# Minibinder variants against mitoribosomal protein bS6m

A valine on an exposed strand sat at the centre of this site, offering a binder both backbone hydrogen bonds and a hydrophobic side chain. It belonged to the target, small ribosomal subunit protein bS6m from Pezizomycotina, and the binder was a 76-residue miniprotein. All structures, and all verdicts on whether binding rose, fell or held, were computed rather than measured.

Target sequence: MLYEMIGVVRPGRLSEVKEIAKTAGRIVLEQNGVVRGVSNWGTFLLPKATKKLQSTHHYGHHFIMRFDASARTQHSLRKTMSLDPRLIRYSIVKMGTKFEEIKDIPGKAEFR

Starting binder: SEEKRKTLLILELKDASEEEAREFAQELLNLAEEYGYDMIVHVLVNGKPVAIYRLGPDGKAVELEDPDAMIPYRNN

Co-folded model of the target and the binder:
Amino acid sequence: MLYEMIGVVRPGRLSEVKEIAKTAGRIVLEQNGVVRGVSNWGTFLLPKATKKLQSTHHYGHHFIMRFDASARTQHSLRKTMSLDPRLIRYSIVKMGTKFEEIKDIPGKAEFR
Amino acid sequence: SEEKRKTLLILELKDASEEEAREFAQELLNLAEEYGYDMIVHVLVNGKPVAIYRLGPDGKAVELEDPDAMIPYRNN
């Protein structure tokens, strides 16, 4: 299945964004998934201030990861992301399940 | 000879320097190597292709000279 994760990281250091992206990628790769792409959109104002762990955030660093994984792997990813205090918010969207639906999306999965 | 699973990752960055892009690509290549993947990282900055990296024999990111030869995306 092809998924897309949008992560919103507390602003400050690109290193935190890279660390979170690496953790997300590791979960996918260790369970025989594929990471198709990582996109860094940068920091911008949130439509609504978001409270996380008694801190209120008005800005967030947005990144996107597209990946192929099982639903079980996606569930593991959700659990880990929910526990990261640096991640203000995230969403994961299912993009498709059939090769024909996903073959033209950027990045390449080499599943046989 | 050992067969590794091949994969292509698209790394899209905004306003990144060449050094920043190489460092990010290096981290992704290291992660892929840890799990037995033969990864190629295709880097775009502000929507423009700027480099393609693979992991070299010394563990450092190495830029590929002919990125089009590695992509079967060409039209008939």

In the starting model, the binder's first strand paired with the target strand, with binder Ile10 and Glu12 making backbone hydrogen bonds along target Arg36, Val38 and Asn40. The binder's first helix lay against the target helix from Lys18 to Glu30. Each design below made one swap in the reference, meaning the best design up to that point, and was compared with it. A swap was carried forward only where stated.

1. Ala32Phe enlarged a residue of the binder's first helix that had only grazed target Leu29. The swap weakened predicted binding to the target. No reliable bound arrangement emerged, possibly because a phenyl ring needed more room than the alanine position offered.

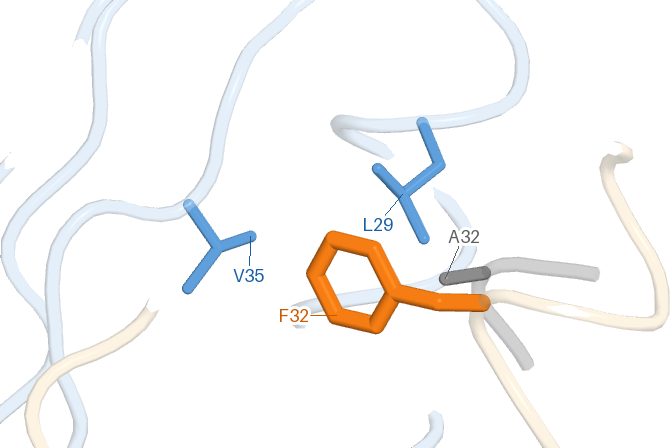
Binder swap Ala32Phe, with the old side chain in gray, the new one in orange, and target Leu29 and Val35 in blue. Here and below, any dashes link polar atoms that lie close in one sampled model; the description keeps to bonds found in a majority of the models.

2. Leu11Ser changed a residue of the binder's first strand that had rested on target Val38. With this swap, modelled binding suffered badly. The binder could not be placed with confidence. A small, polar serine probably left the valine uncovered and removed hydrophobic support beside the paired strands.

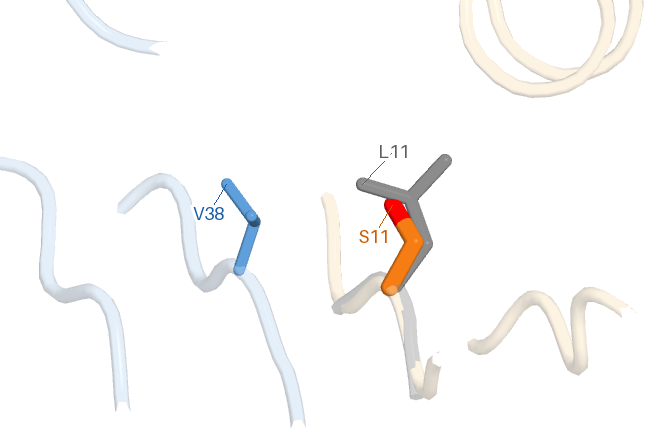
Binder swap Leu11Ser beside target Val38, with the variant laid onto the earlier design's pose.

3. Phe24Leu removed a ring in the binder's first helix that had lain against target Lys18. Adding it was predicted to make binding much weaker. The model settled on no dependable complex. Although hydrophobic, leucine may have lacked the reach and flat face needed to cover the lysine's carbon chain.

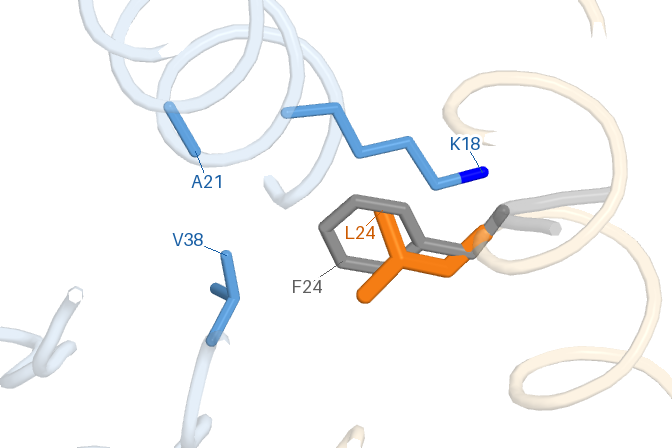
Binder swap Phe24Leu with target Lys18, Ala21 and Val38.

4. Glu12Asp shortened a binder strand residue that had paired with the backbone of target Val38 and Asn40, and had both touched and hydrogen-bonded to target Ser39. It was expected to lower affinity. The variant's placement was uncertain. Aspartate kept the charge, so its shorter reach or poorer fit to a strand was the likelier cause.

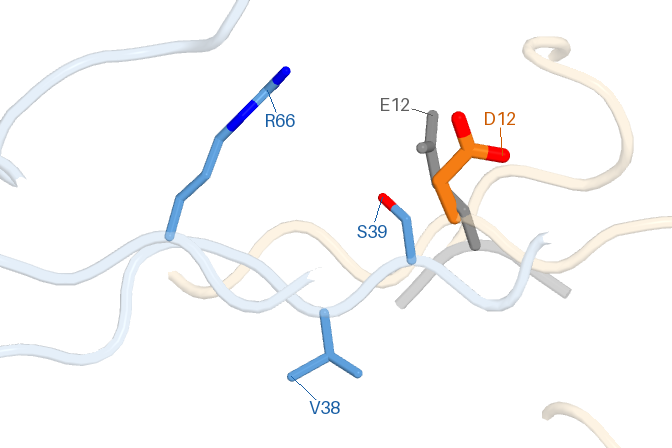
Binder swap Glu12Asp with target Val38, Ser39 and Arg66.

5. Lys14Leu altered a binder loop residue that had brushed target Asn40 and Trp41. It left computed binding about unchanged, and the reference stayed. Leu14 settled against Trp41 and binder Lys6 gained contact with target Phe111, while binder Tyr35 lost its hydrogen bond to target Glu30. These gains and losses may have cancelled.

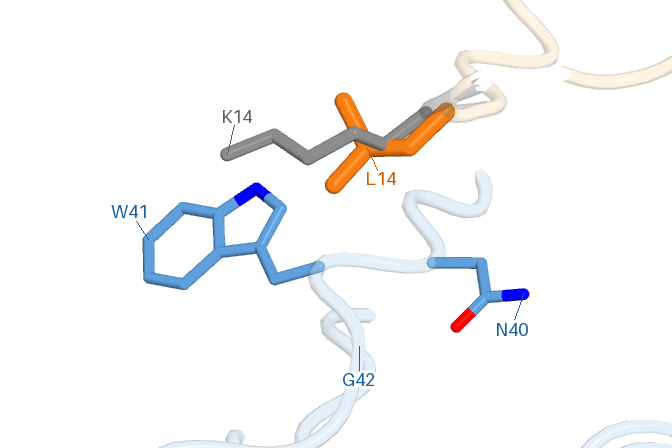
Binder swap Lys14Leu with target Asn40, Trp41 and Gly42.

6. Leu28Trp replaced a residue of the binder's first helix that had made no lasting contact with the target. Here predicted binding improved greatly, and this design became the reference. Trp28 reached Ala21 and Gly25 on the target helix and Val35 and Val38 on the target strand. Binder Phe24 also gained contact with target Leu14, and binder Tyr37 a hydrogen bond to the backbone of target Leu29. The small alanine and glycine probably left a hollow above the valines that an indole could fill and leucine could not.

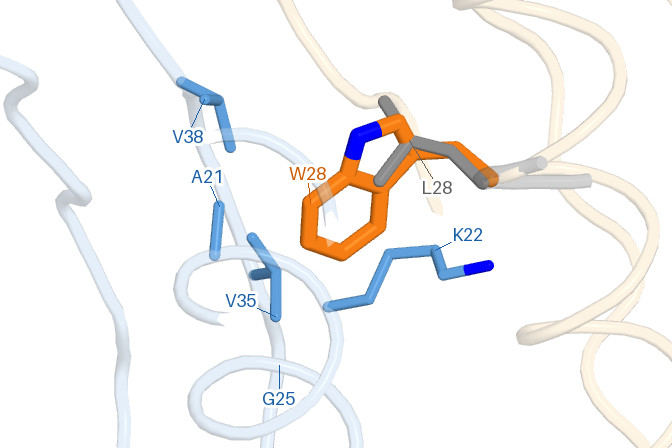
Binder swap Leu28Trp with target Ala21, Lys22, Gly25, Val35 and Val38.

7. Tyr35His changed a binder helix residue that, in the reference, had hydrogen-bonded to target Arg26 and leaned on Arg26, Leu29 and Glu30. Adding it was predicted to make binding tighter, and it was carried forward with Trp28. His35 kept those neighbours without the hydrogen bond, the binder shifted, and binder Leu31 lost contact with target Gly25. The smaller ring may have let the helices sit together more comfortably, though no new contact accounted for the gain.

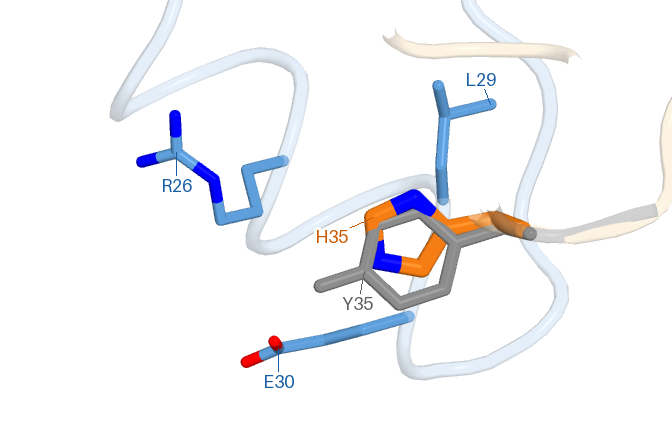
Binder swap Tyr35His with target Arg26, Leu29 and Glu30, the old binder laid onto the new pose.

8. Asp15Leu made a binder loop residue hydrophobic, at a position with no persistent target contact. It was expected to lower affinity sharply. Leucine found no partner either, and the binder moved on the target. The contacts did not explain the loss, although aspartate often helps shape turns and may have done so here.

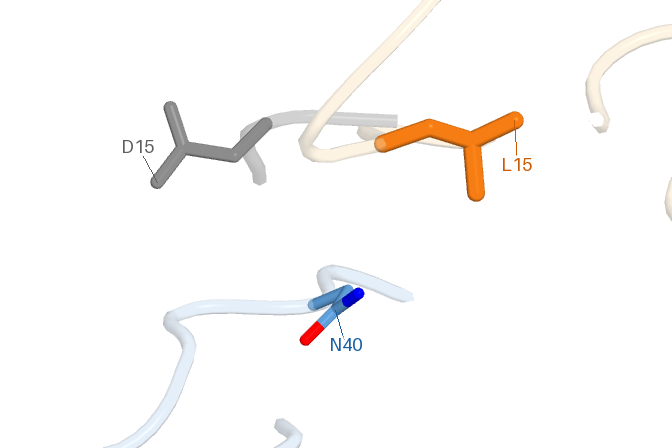
Binder swap Asp15Leu near target Asn40, the old binder laid onto the new pose.

9. Glu63Arg reversed a charge on the binder's fourth strand, where the glutamate had no regular target partner. The swap greatly weakened modelled binding. Arg63 also made no stable contact, but the binder shifted and its Arg5 lost a hydrogen bond to the backbone of target Asn32. The effect was presumably indirect, perhaps from added positive charge near a target rich in lysine and arginine.

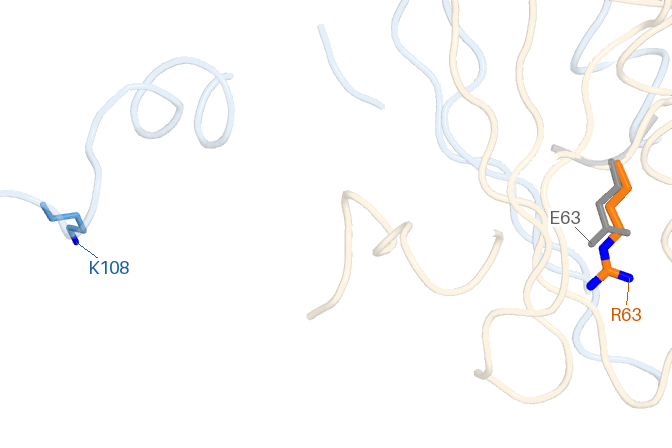
Binder swap Glu63Arg with target Lys108.

10. Leu31Phe put a ring in place of a binder helix residue that had nestled against target Arg26 and Leu29. In this case computed binding suffered severely. No trustworthy pose remained, suggesting that the space between the helices suited a branched aliphatic group better than a wider, rigid ring.

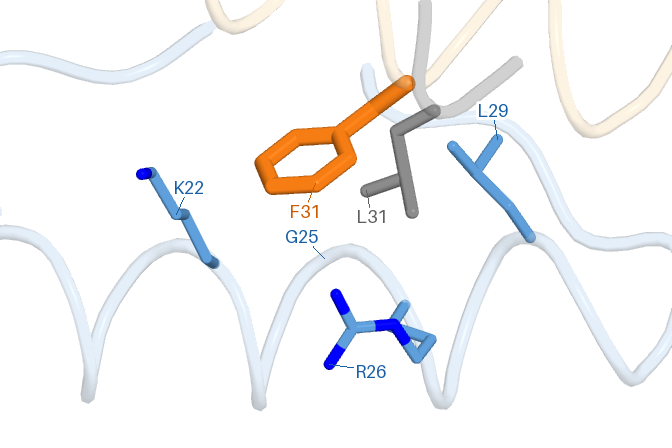
Binder swap Leu31Phe with target Lys22, Gly25, Arg26 and Leu29.

11. Trp28Asp replaced the binder indole that had covered target Ala21, Lys22, Gly25, Val35 and Val38. Introducing it was predicted to make binding far weaker. The complex could no longer be modelled with confidence. Aspartate probably left the hollow empty while bringing a charge to a largely nonpolar surface.

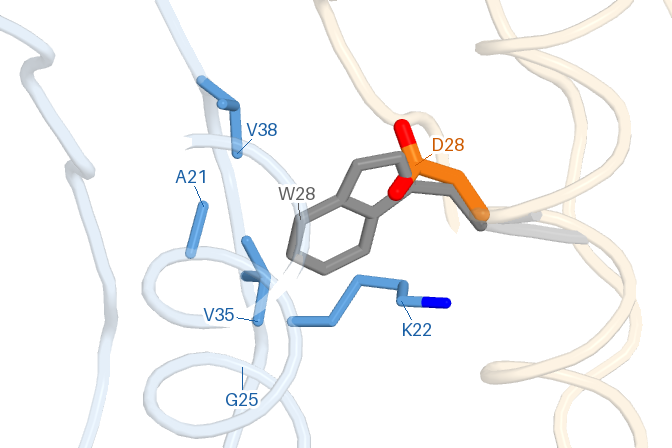
Binder swap Trp28Asp with target Ala21, Lys22, Gly25, Val35 and Val38, the variant laid onto the earlier design's pose.

12. Leu8Met changed a residue of the binder's first strand that, in the reference, had only skimmed target Val35 and Arg36. It was expected to reduce affinity substantially. Methionine made the same faint contacts, while the binder's overall position changed. Those contacts offered no explanation for so large a loss.

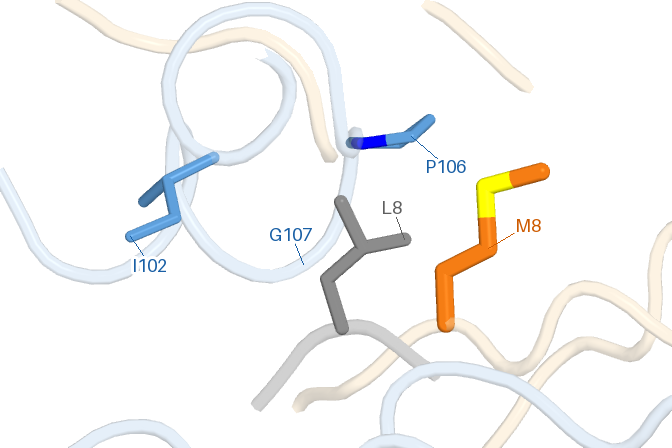
Binder swap Leu8Met with target Ile102, Pro106 and Gly107.

13. Ile10Glu placed an acid at a binder strand position whose backbone had paired with target Arg36 and Val38. It strengthened predicted binding and joined Trp28 and His35 in the reference. Glu10 kept the same backbone hydrogen bonds and added no steady side-chain contact, so the contacts left the gain unexplained. Longer-range attraction to nearby target Arg36 and Arg66 was one possibility.

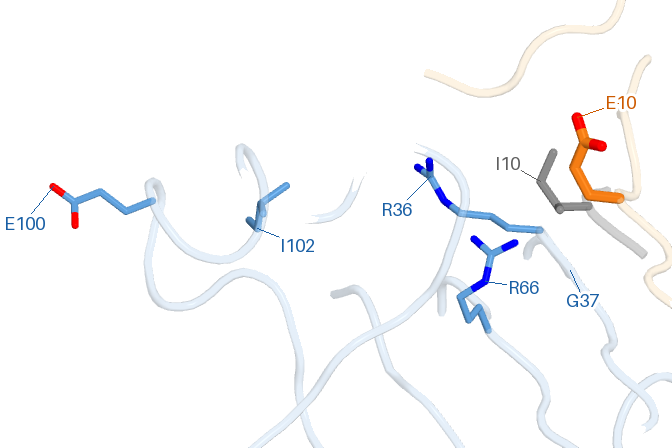
Binder swap Ile10Glu with target Arg36, Gly37, Arg66, Glu100 and Ile102.

14. Leu8Trp added bulk to the binder strand where leucine had lightly touched target Val35 and Arg36. With this swap, modelled binding suffered. Tryptophan touched the same residues just as lightly. The position apparently offered no target pocket for a large ring, and the cost may have arisen within the binder.

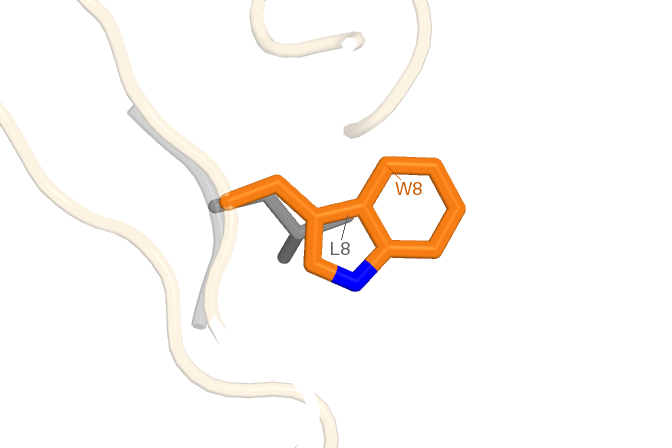
Binder swap Leu8Trp, with no target residue close enough to be drawn.

15. Trp28Asp was made again, now alongside binder Glu10, with the tryptophan still lying across target Ala21, Lys22, Gly25, Val35 and Val38. Adding it was computed to make binding much weaker. Again no convincing complex formed in the model, implying that Glu10 could not make up for the loss of the central hydrophobic packing.

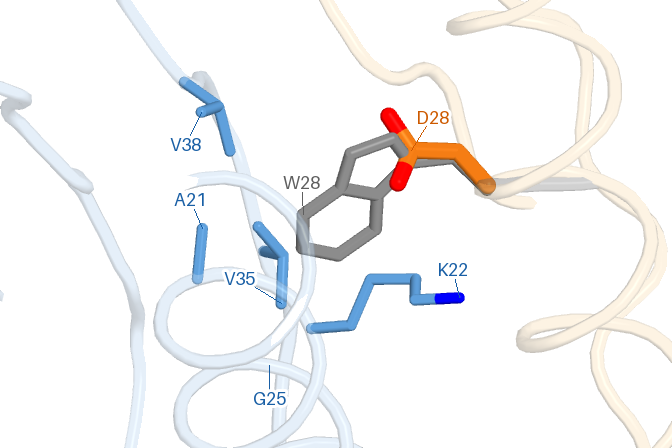
Binder swap Trp28Asp among target Ala21, Lys22, Gly25, Val35 and Val38, the variant laid onto the earlier design's pose.

16. Asn75Phe altered a loop residue near the binder's C-terminus that had sat against target Val34. It was expected to lower affinity for the target. Phe75 held no lasting target contact. Although a valine might seem a good partner for phenylalanine, the larger side chain may not have fitted where this tail lay.

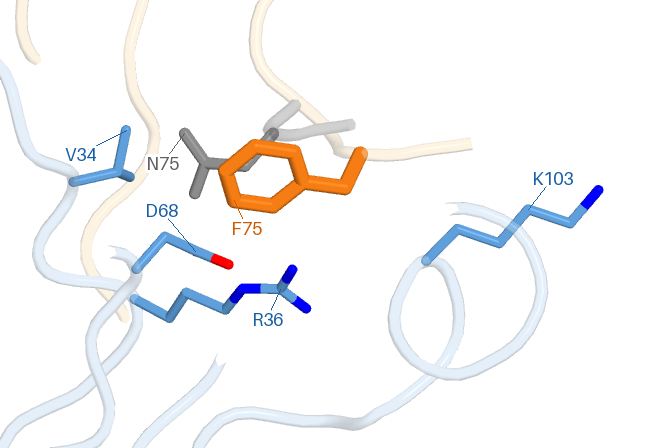
Binder swap Asn75Phe with target Val34, Arg36, Asp68 and Lys103.

17. Leu8Tyr put a phenol at the binder strand position that had made glancing contact with target Val35 and Arg36. The swap weakened computed binding. Tyrosine engaged them no more closely, and binder Asn75 lost its contact with target Val34. Taken with methionine and tryptophan, this suggested that leucine better supported the binder's own local packing, though the contacts did not establish that.

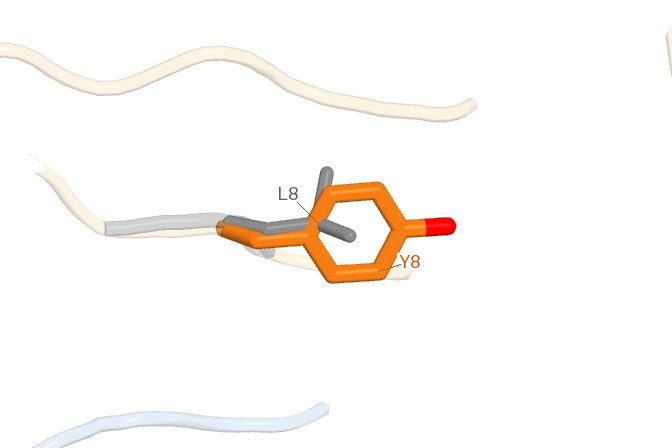
Binder swap Leu8Tyr, with no target residue close enough to be drawn.

18. Leu11Glu introduced a charge where the binder strand had pressed on target Val38. Here predicted binding suffered heavily. Glu11 scarcely reached the valine. Binder Leu9 also lost contact with target Gly37, binder Trp28 lost contact with target Lys22, and the salt bridge from binder Glu27 to target Lys18 disappeared. As with serine, a polar group here probably loosened the hydrophobic centre of the interface.

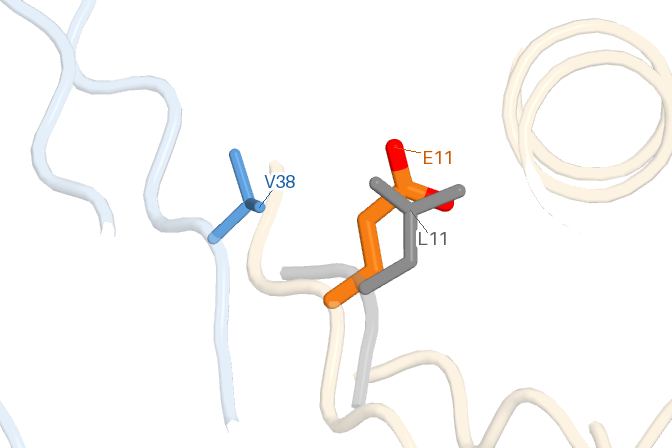
Binder swap Leu11Glu with target Val38.

19. Leu9Met changed a binder strand residue that had lain over target Val35 and Gly37. Adding it was predicted to make little difference to binding, and it was not carried forward. Met9 kept Val35 and exchanged Gly37 for Val38, so a flexible hydrophobic side chain of similar size seemed to serve about equally well.

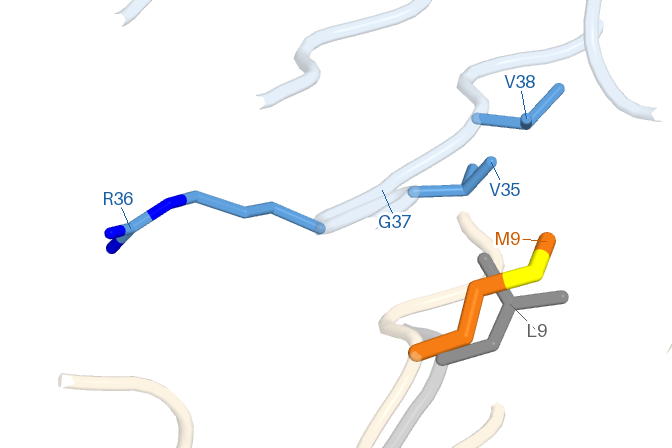
Binder swap Leu9Met with target Val35, Arg36, Gly37 and Val38.

The best design overall was design 13, which carried Leu28Trp, Tyr35His and Ile10Glu. Its predicted binding was far better than that of the starting binder, and its interface was modelled with confidence.

Final binder: SEEKRKTLLELELKDASEEEAREFAQEWLNLAEEHGYDMIVHVLVNGKPVAIYRLGPDGKAVELEDPDAMIPYRNN

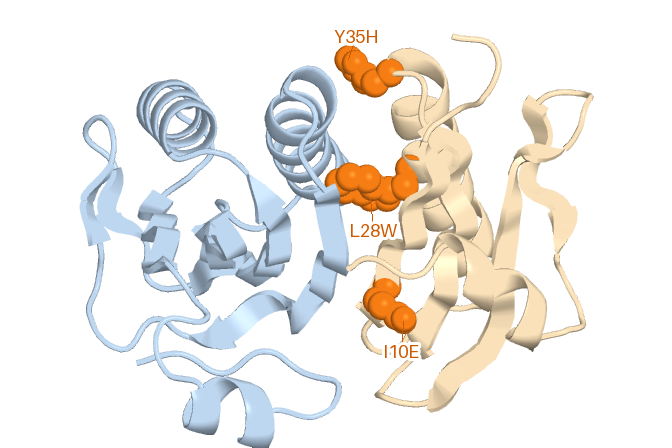
The whole final complex, with the target in pale blue, the binder in pale orange, and side chains that differ from the start as orange spheres.

The predictions favored a binder that paired a strand with target Arg36 to Asn40 and covered the adjoining surface with hydrophobic side chains. On the binder strand, that meant leucine or methionine at position 9, leucine at 11 over target Val38, and glutamate at 10 and 12, the latter reaching target Ser39. On the binder helix, the largest gain came from tryptophan at 28, spanning target Ala21, Gly25, Val35 and Val38. Around it, the models preferred phenylalanine at 24 against target Lys18, leucine at 31, a small alanine at 32 and histidine at 35. Binder Glu27 formed salt bridges with target Lys18 and Lys22, and binder Tyr37 hydrogen-bonded to the backbone of target Leu29 and Gly33, though neither binder residue was varied.

The predictions disfavored polar or acidic replacements at binder positions 11 and 28, shorter side chains at 12 and 24, and phenylalanine at 31, 32 or 75. They also favored keeping binder Leu8, Asp15 and Glu63, even though these touched the target little or not at all. Added aromatic bulk helped predicted binding only at position 28, where the target's small residues appeared to leave room for it.